# Shaping an antibody against a DUF2007 protein

The target is a small DUF2007 domain-containing protein from Cytophagales.

Target sequence: MGNWVTVFKEKDRMRAELLKNELENNNIETVILDKVDHNYPVLGIVEIKVLESQKTLAEQIINDFRIDD

The starting antibody Fv: VH: QVQLVQSGAEVKKPGSSVKVSCKASGGTFSSNRFSWVRQAPGQGLEWMGWIFRTGGLTNYAQKFQGRVIITADESSNTAYMELNSLKSEDTAVYYCAKVGFLDYSGGRYKYINTFYIWGQGTMVTVSS VL: DIVLTQTPLSLPVSLGDQASISCRSSQSLVLPNGNNNLHWYLQKPGQSPKLLIYKASNRASGVPDRFSGSGSGTDFTLKISRVEAEDLGVYFCSQTAATTPSTFGAGTKLELK

In silico complex, binder last:
Amino acid sequence: MGNWVTVFKEKDRMRAELLKNELENNNIETVILDKVDHNYPVLGIVEIKVLESQKTLAEQIINDFRIDD
Amino acid sequence: QVQLVQSGAEVKKPGSSVKVSCKASGGTFSSNRFSWVRQAPGQGLEWMGWIFRTGGLTNYAQKFQGRVIITADESSNTAYMELNSLKSEDTAVYYCAKVGFLDYSGGRYKYINTFYIWGQGTMVTVSS
Amino acid sequence: DIVLTQTPLSLPVSLGDQASISCRSSQSLVLPNGNNNLHWYLQKPGQSPKLLIYKASNRASGVPDRFSGSGSGTDFTLKISRVEAEDLGVYFCSQTAATTPSTFGAGTKLELK
């Protein structure tokens, strides 16, 4: 068993789903925690979480994905 | 267009070491994972390990644990593979390859998470 | 490690023939998002491998549509609808993930009869 940790915070749910999909393409289970404030949606944050044992690897994959954009 | 250019062929004696370089050019040497794959004459492909250039995270195939060292020099856009305690069965062509490529098509990005760009290969011959 | 078994190891053909190459995995290659972590390469004599198909069925840029990939889970197939001279060489299946060692099939040599 392992703890789930946040590796990235994103405002845009669609972009968070794209990052999740790319982590999963690398066989990393990924969970999105949507902290959208229904009264004030523009203030909401979407968190991308992975198992702690895969944190460093996930961060490197996210960095590759974002920089090559 | 990133290109991978490897160092030249080498002839080595058993028990010695070899260090092969792989220089990325024609693009940025950023955050991409580099892998080393070898191919003995007339044989298939054998993955040796990878490195993330940023952060230096490495992973080695169990067969090569203790004999292989993969490093990267961010300032020169160069990755290195060092193989120690060479034996005749280490005679092979050694390839570097990049993993991870964002392909843009149909208005969408697709991440290609396999070996997309390969170096030209470096022949290493181990003989007495 | 994930073992990939290719059949046949040698495939003699005439130009214009249809060719079919199988790759079987020792474990399911289904990723958390439902994609299959299975890729196909062609290595022509004296050259580096070139990517043909990624994630079981997607053709890489510049690969002719006579190449197609199919399969899911543990069983995968590469088909060539009409073999041309430029298609001769050794075909490898591979699985590549950051979380596991990458592995390759032993190769299938596509050669003229």

The site spans a helical stretch and its adjoining loop, N21 to E29, and a second, mostly helical stretch from Q54 to D68. Target residues carry no prefix, while H: and L: mark the antibody's heavy and light chains, each numbered sequentially. All structures and binding outcomes here are computed, not measured. Each round is compared with the baseline, the best design up to that point.

## The heavy chain along the acidic patch

Q: What does H:S30R/H:Y116A do?

A: It is predicted to improve binding and becomes the baseline. H:S30 grazes D68, the arginine only brushes D64, R66 and D68, and position H:116 makes no lasting contact with either side chain. Positive charge may suit this acidic area, but the contacts explain little and neither change is tested alone.

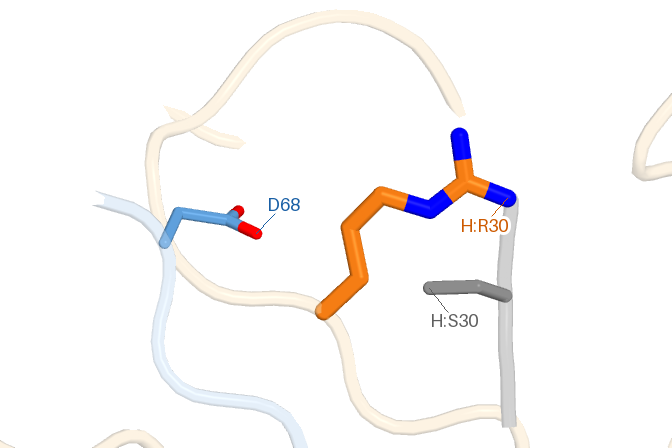
H:S30R near D68, with the old binder overlaid on the new pose, the old side chain gray, the new one orange and target residues blue. Dashes in these pictures mark polar contacts in a single prediction; a bond that most other predictions lack is treated as absent in the text.

Q: How does H:S31K fare?

A: It comes out level in the prediction and is not kept. The serine skims D64, whereas the lysine rests against it without forming a salt bridge.

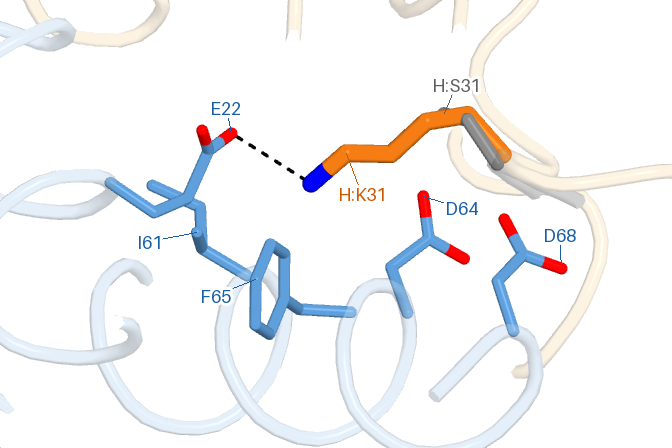
H:S31K with target E22, I61, D64, F65 and D68.

Q: What about H:Y111K in CDR-H3?

A: This is expected to help, and it joins the baseline. The tyrosine lies against E22 and F65, while the lysine forms salt bridges with E22 and D64. H:N113 gains a hydrogen bond to E22, although L:A97 and L:A98 lose contacts with N26. A flexible, positive side chain probably suits these carboxylates better than an aromatic ring.

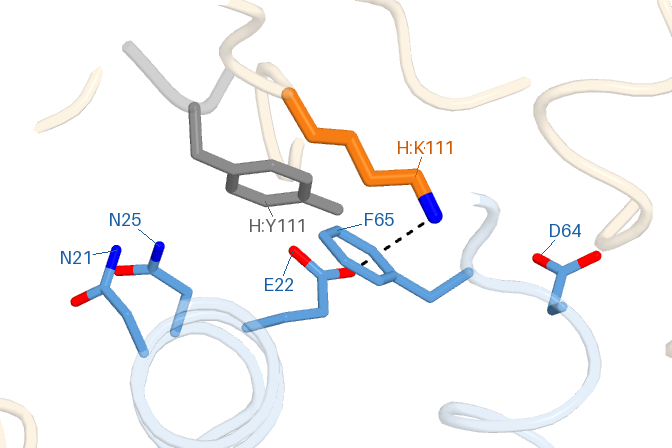
H:Y111K with target N21, E22, N25, D64 and F65.

## Around the asparagines, L57 and D64

Q: What happens with H:G55F/L:L31A?

A: It is predicted to impair binding severely and is dropped. The phenylalanine leans on Q60, which the glycine only grazes, but the alanine gives up the leucine's close fit against N25 and N27. New light-chain contacts with N25 and N26 do not compensate. Lost packing or lost glycine flexibility could be responsible.

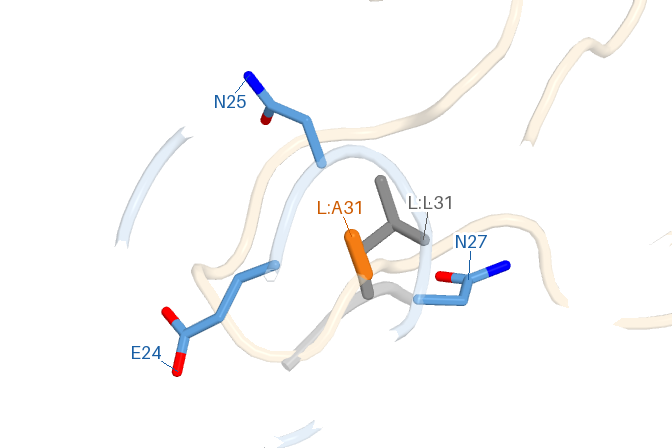
L:L31A with target E24, N25 and N27.

Q: Where does H:S31H/L:A97V/L:A98L land?

A: The prediction is about even, so the baseline stands. In CDR-L3, the valine fits more closely against N26 and N27, and the leucine adds I61 to the alanine's contacts with N26 and L57. However, the histidine drifts from D64, H:N32 loses its backbone hydrogen bond there, and H:K111 loses its bridge to E22. Gains and losses may cancel.

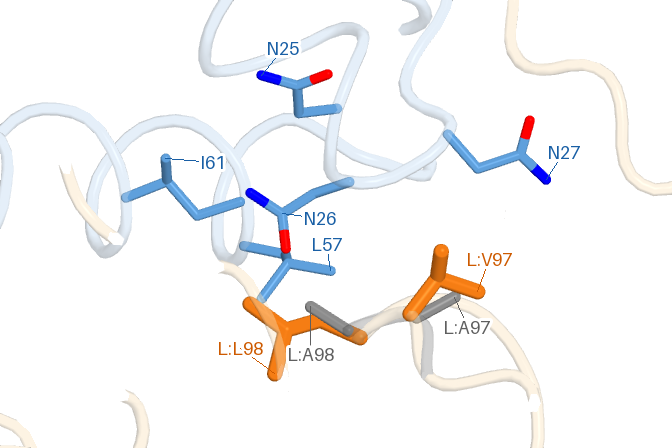
L:A98L and L:A97V with target N25, N26, N27, L57 and I61.

Q: And H:S31K paired with L:T96E?

A: Predicted binding is essentially unchanged, and neither is kept. The lysine, like the serine, only brushes D64, and position L:96 stays out of contact. H:K111 picks up F65, and L:A97 and L:A98 regain N26, without evident benefit.

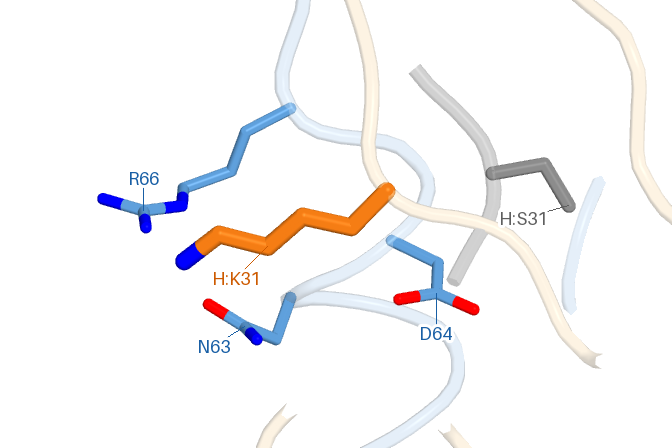
H:S31K with target N63, D64 and R66, the old binder overlaid on the new pose.

Q: What comes of H:S31R/L:A98Q?

A: The pair comes out behind in the prediction and is set aside. The arginine rests on D64 and bridges to D68, while the glutamine keeps the alanine's neighbors, N26 and L57. H:R33 and L:T99 gain hydrogen bonds to N26 and N27, respectively, but H:N32 loses its bond to D64 and L:T99 leaves I28. Those losses may outweigh the new salt bridge.

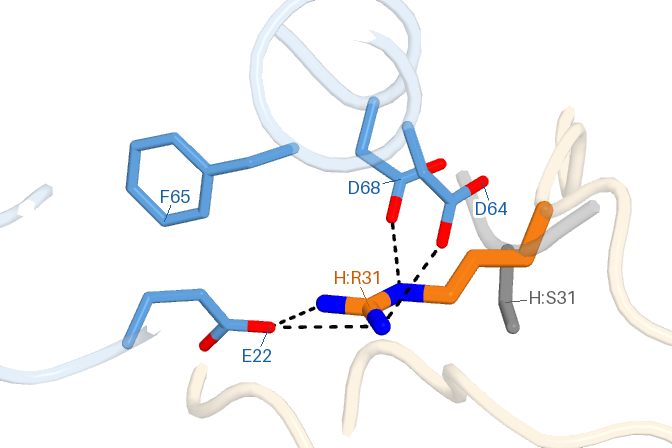
H:S31R with target E22, D64, F65 and D68.

Q: What is the effect of H:F52P/L:N33S?

A: It is expected to hurt badly and is discarded. In the baseline, H:F52 in CDR-H2 covers L57, Q60 and D64, while L:N33 in CDR-L1 hydrogen-bonds to N21 and N25 and touches E24. The variant cannot be placed reliably on the target, perhaps because both footholds are disturbed together.

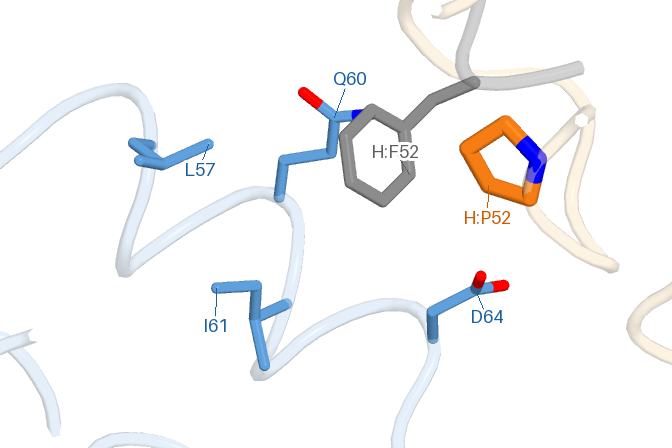
H:F52P with target L57, Q60, I61 and D64.

Q: How does H:R108S/L:A98P compare?

A: It comes out ahead in the prediction, and both changes carry forward. Position H:108 makes no sustained contact before or after. The proline sits against N26 and L57 as the alanine does, and neighboring L:T99 now touches and hydrogen-bonds to N27. Proline may steady CDR-L3, though its share of the gain is not isolated.

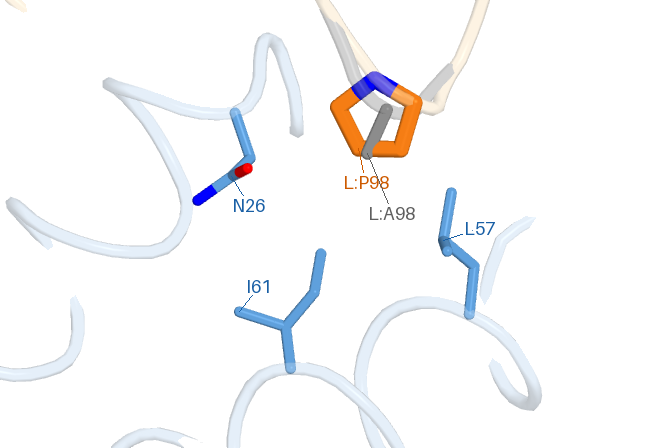
L:A98P with target N26, L57 and I61.

## CDR-H3 and its surroundings

Q: What follows from H:F101Y/H:T114P?

A: These changes are predicted to impair binding and are not adopted. Neither position holds the target before or after, yet H:K111 loses packing against E22 and H:N113 loses its hydrogen bond to it. The proline could be bending the loop out of position.

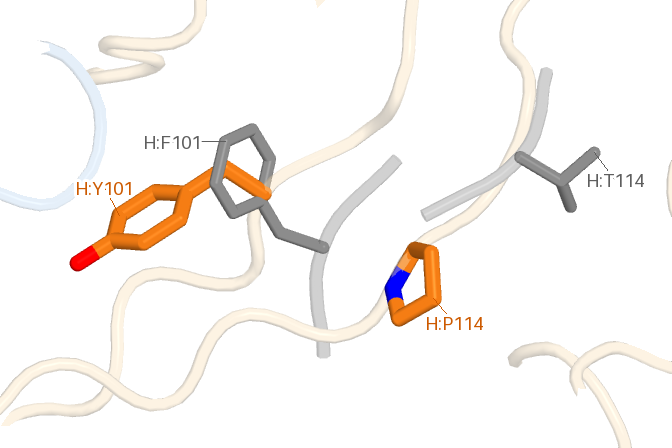
H:F101Y and H:T114P, with no target residue close enough to draw.

Q: What does H:N113K do?

A: It falls far behind in the prediction, so the asparagine stays. H:N113 hydrogen-bonds to E22, whereas the lysine variant has no dependable modelled placement. Despite E22's negative charge, this spot seems to need a compact polar group, possibly because H:K111 is already nearby.

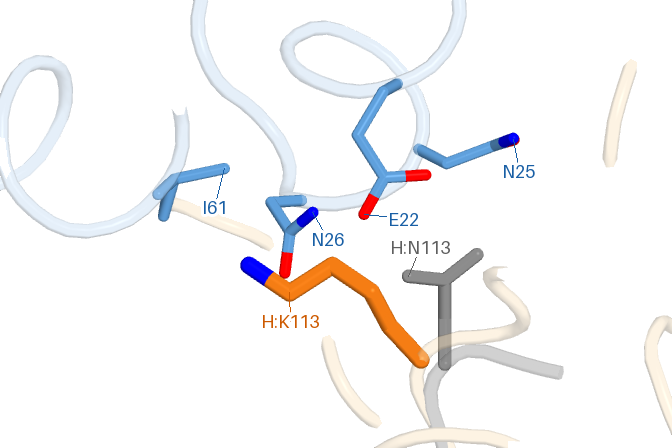
H:N113K with target E22, N25, N26 and I61, the variant overlaid on the earlier design's pose.

Q: What about H:F101Y/H:I112Y/L:N37D?

A: The combination is expected to help and becomes the baseline. None of these positions touches the target consistently, before or after, so the contacts offer no explanation. H:F101Y also appears in the previous round to include this position, alongside H:T114P, which suggests that its outcome depends on the accompanying changes.

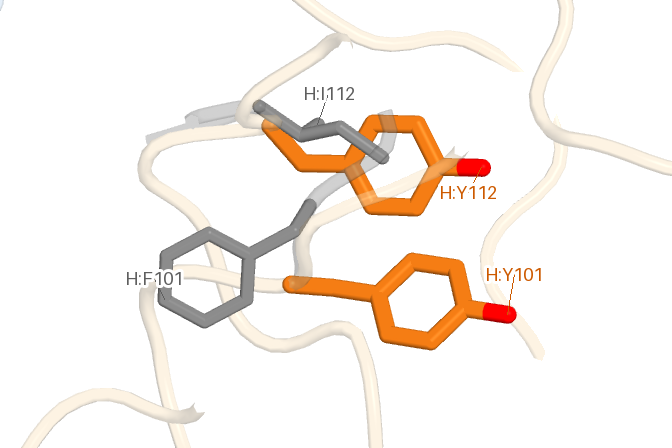
H:F101Y and H:I112Y, with no target residue near enough to show.

## CDR-L1 and the heavy-chain loops

Q: How does H:S31G/L:P32S/L:T96I turn out?

A: It is predicted to impair binding greatly and is dropped. L:P32 nestles against E24, N27 and E29, while the serine merely skims E24, I28 and E29. Position H:31 still grazes D64 and D68, and L:96 remains out of contact. H:T54 gains a hydrogen bond to D64, but H:W50 leaves L57, H:F52 leaves D64, and H:N113 loses its bond to E22. Losing the rigid proline may loosen the whole fit.

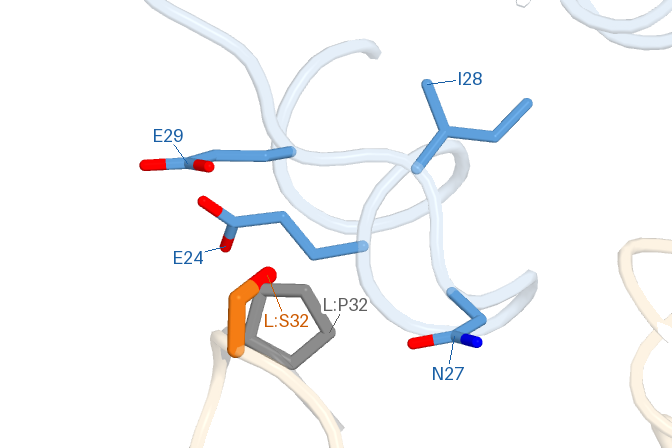
L:P32S with target E24, N27, I28 and E29.

Q: What happens with H:G100R/L:L31I?

A: The prediction puts it far behind, and the baseline holds. The glycine brushes D68, but the arginine finds no stable partner. The isoleucine retains the leucine's contacts with N25 and N27, yet L:N33 loses its bonds to N21, and H:K111 loses the bridge it now makes to D68. Either the added bulk or the altered branching may displace these neighbors.

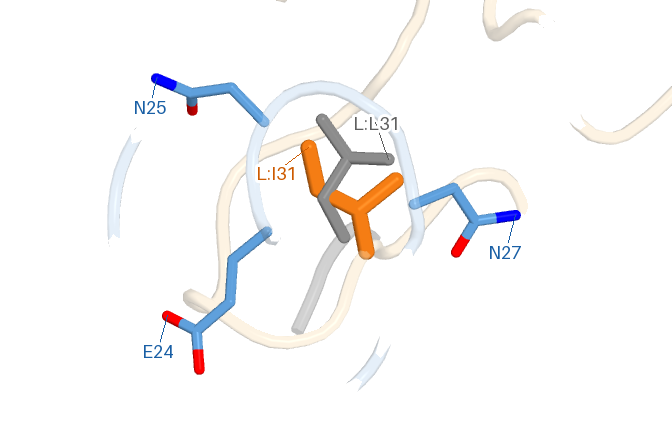
L:L31I with target E24, N25 and N27.

Q: What does H:F52L do alone?

A: It is expected to hurt severely and is not kept. The phenylalanine spans L57, Q60 and D64, and with leucine the complex cannot be modelled with confidence. Hydrophobicity alone seems insufficient here, and the broad, flat ring probably matters.

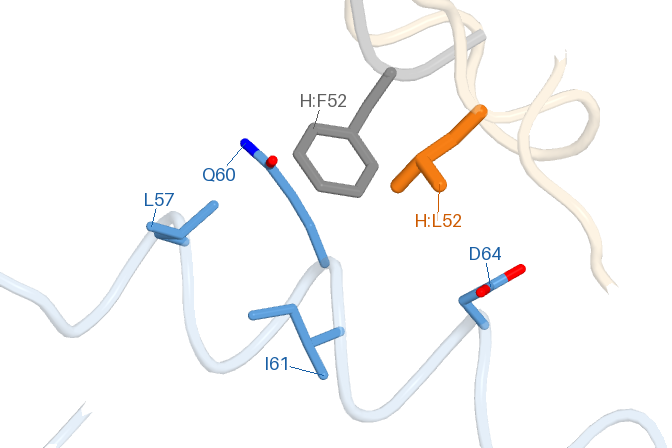
H:F52L with target L57, Q60, I61 and D64.

## What the target wants

The best design combines H:S30R/H:F101Y/H:R108S/H:Y111K/H:I112Y/H:Y116A/L:N37D/L:A98P. Its predicted binding is far better than the start's, and its interface is modelled with confidence.

Final sequence: VH: QVQLVQSGAEVKKPGSSVKVSCKASGGTFRSNRFSWVRQAPGQGLEWMGWIFRTGGLTNYAQKFQGRVIITADESSNTAYMELNSLKSEDTAVYYCAKVGYLDYSGGSYKKYNTFAIWGQGTMVTVSS VL: DIVLTQTPLSLPVSLGDQASISCRSSQSLVLPNGNNDLHWYLQKPGQSPKLLIYKASNRASGVPDRFSGSGSGTDFTLKISRVEAEDLGVYFCSQTAPTTPSTFGAGTKLELK

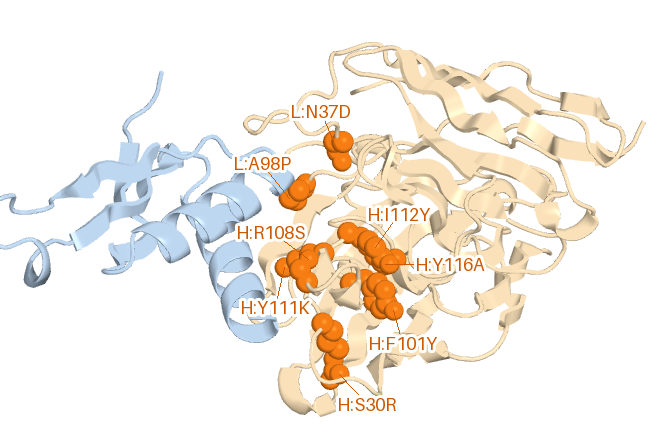
The final complex, with the target pale blue, the binder pale orange and side chains that differ from the start as orange spheres.

At the acidic patch, the predictions favor lysine at H:111, bridging E22 and D68, with compact hydrogen-bonding asparagines at H:113 for E22 and H:32 for D64. Around target L57 and Q60, they favor nonpolar cover from H:F52, supported by H:W50 and H:L57, with the backbone of H:G55 bonding to Q60.

Along N21 to E29, the favored design keeps L:L31 and L:P32 for close packing, and L:N33, L:N35 and L:T99 for hydrogen bonds. L:P98 sits against N26 and L57.

The clearest things to avoid are leucine at H:52 and lysine at H:113. Altering L:31, L:32 or L:33, enlarging H:G55 or H:G100, or placing proline at H:114 also looks risky, though these are tested only in combinations. Positive charge is favored only in the right place: at H:31 it brings no predicted gain.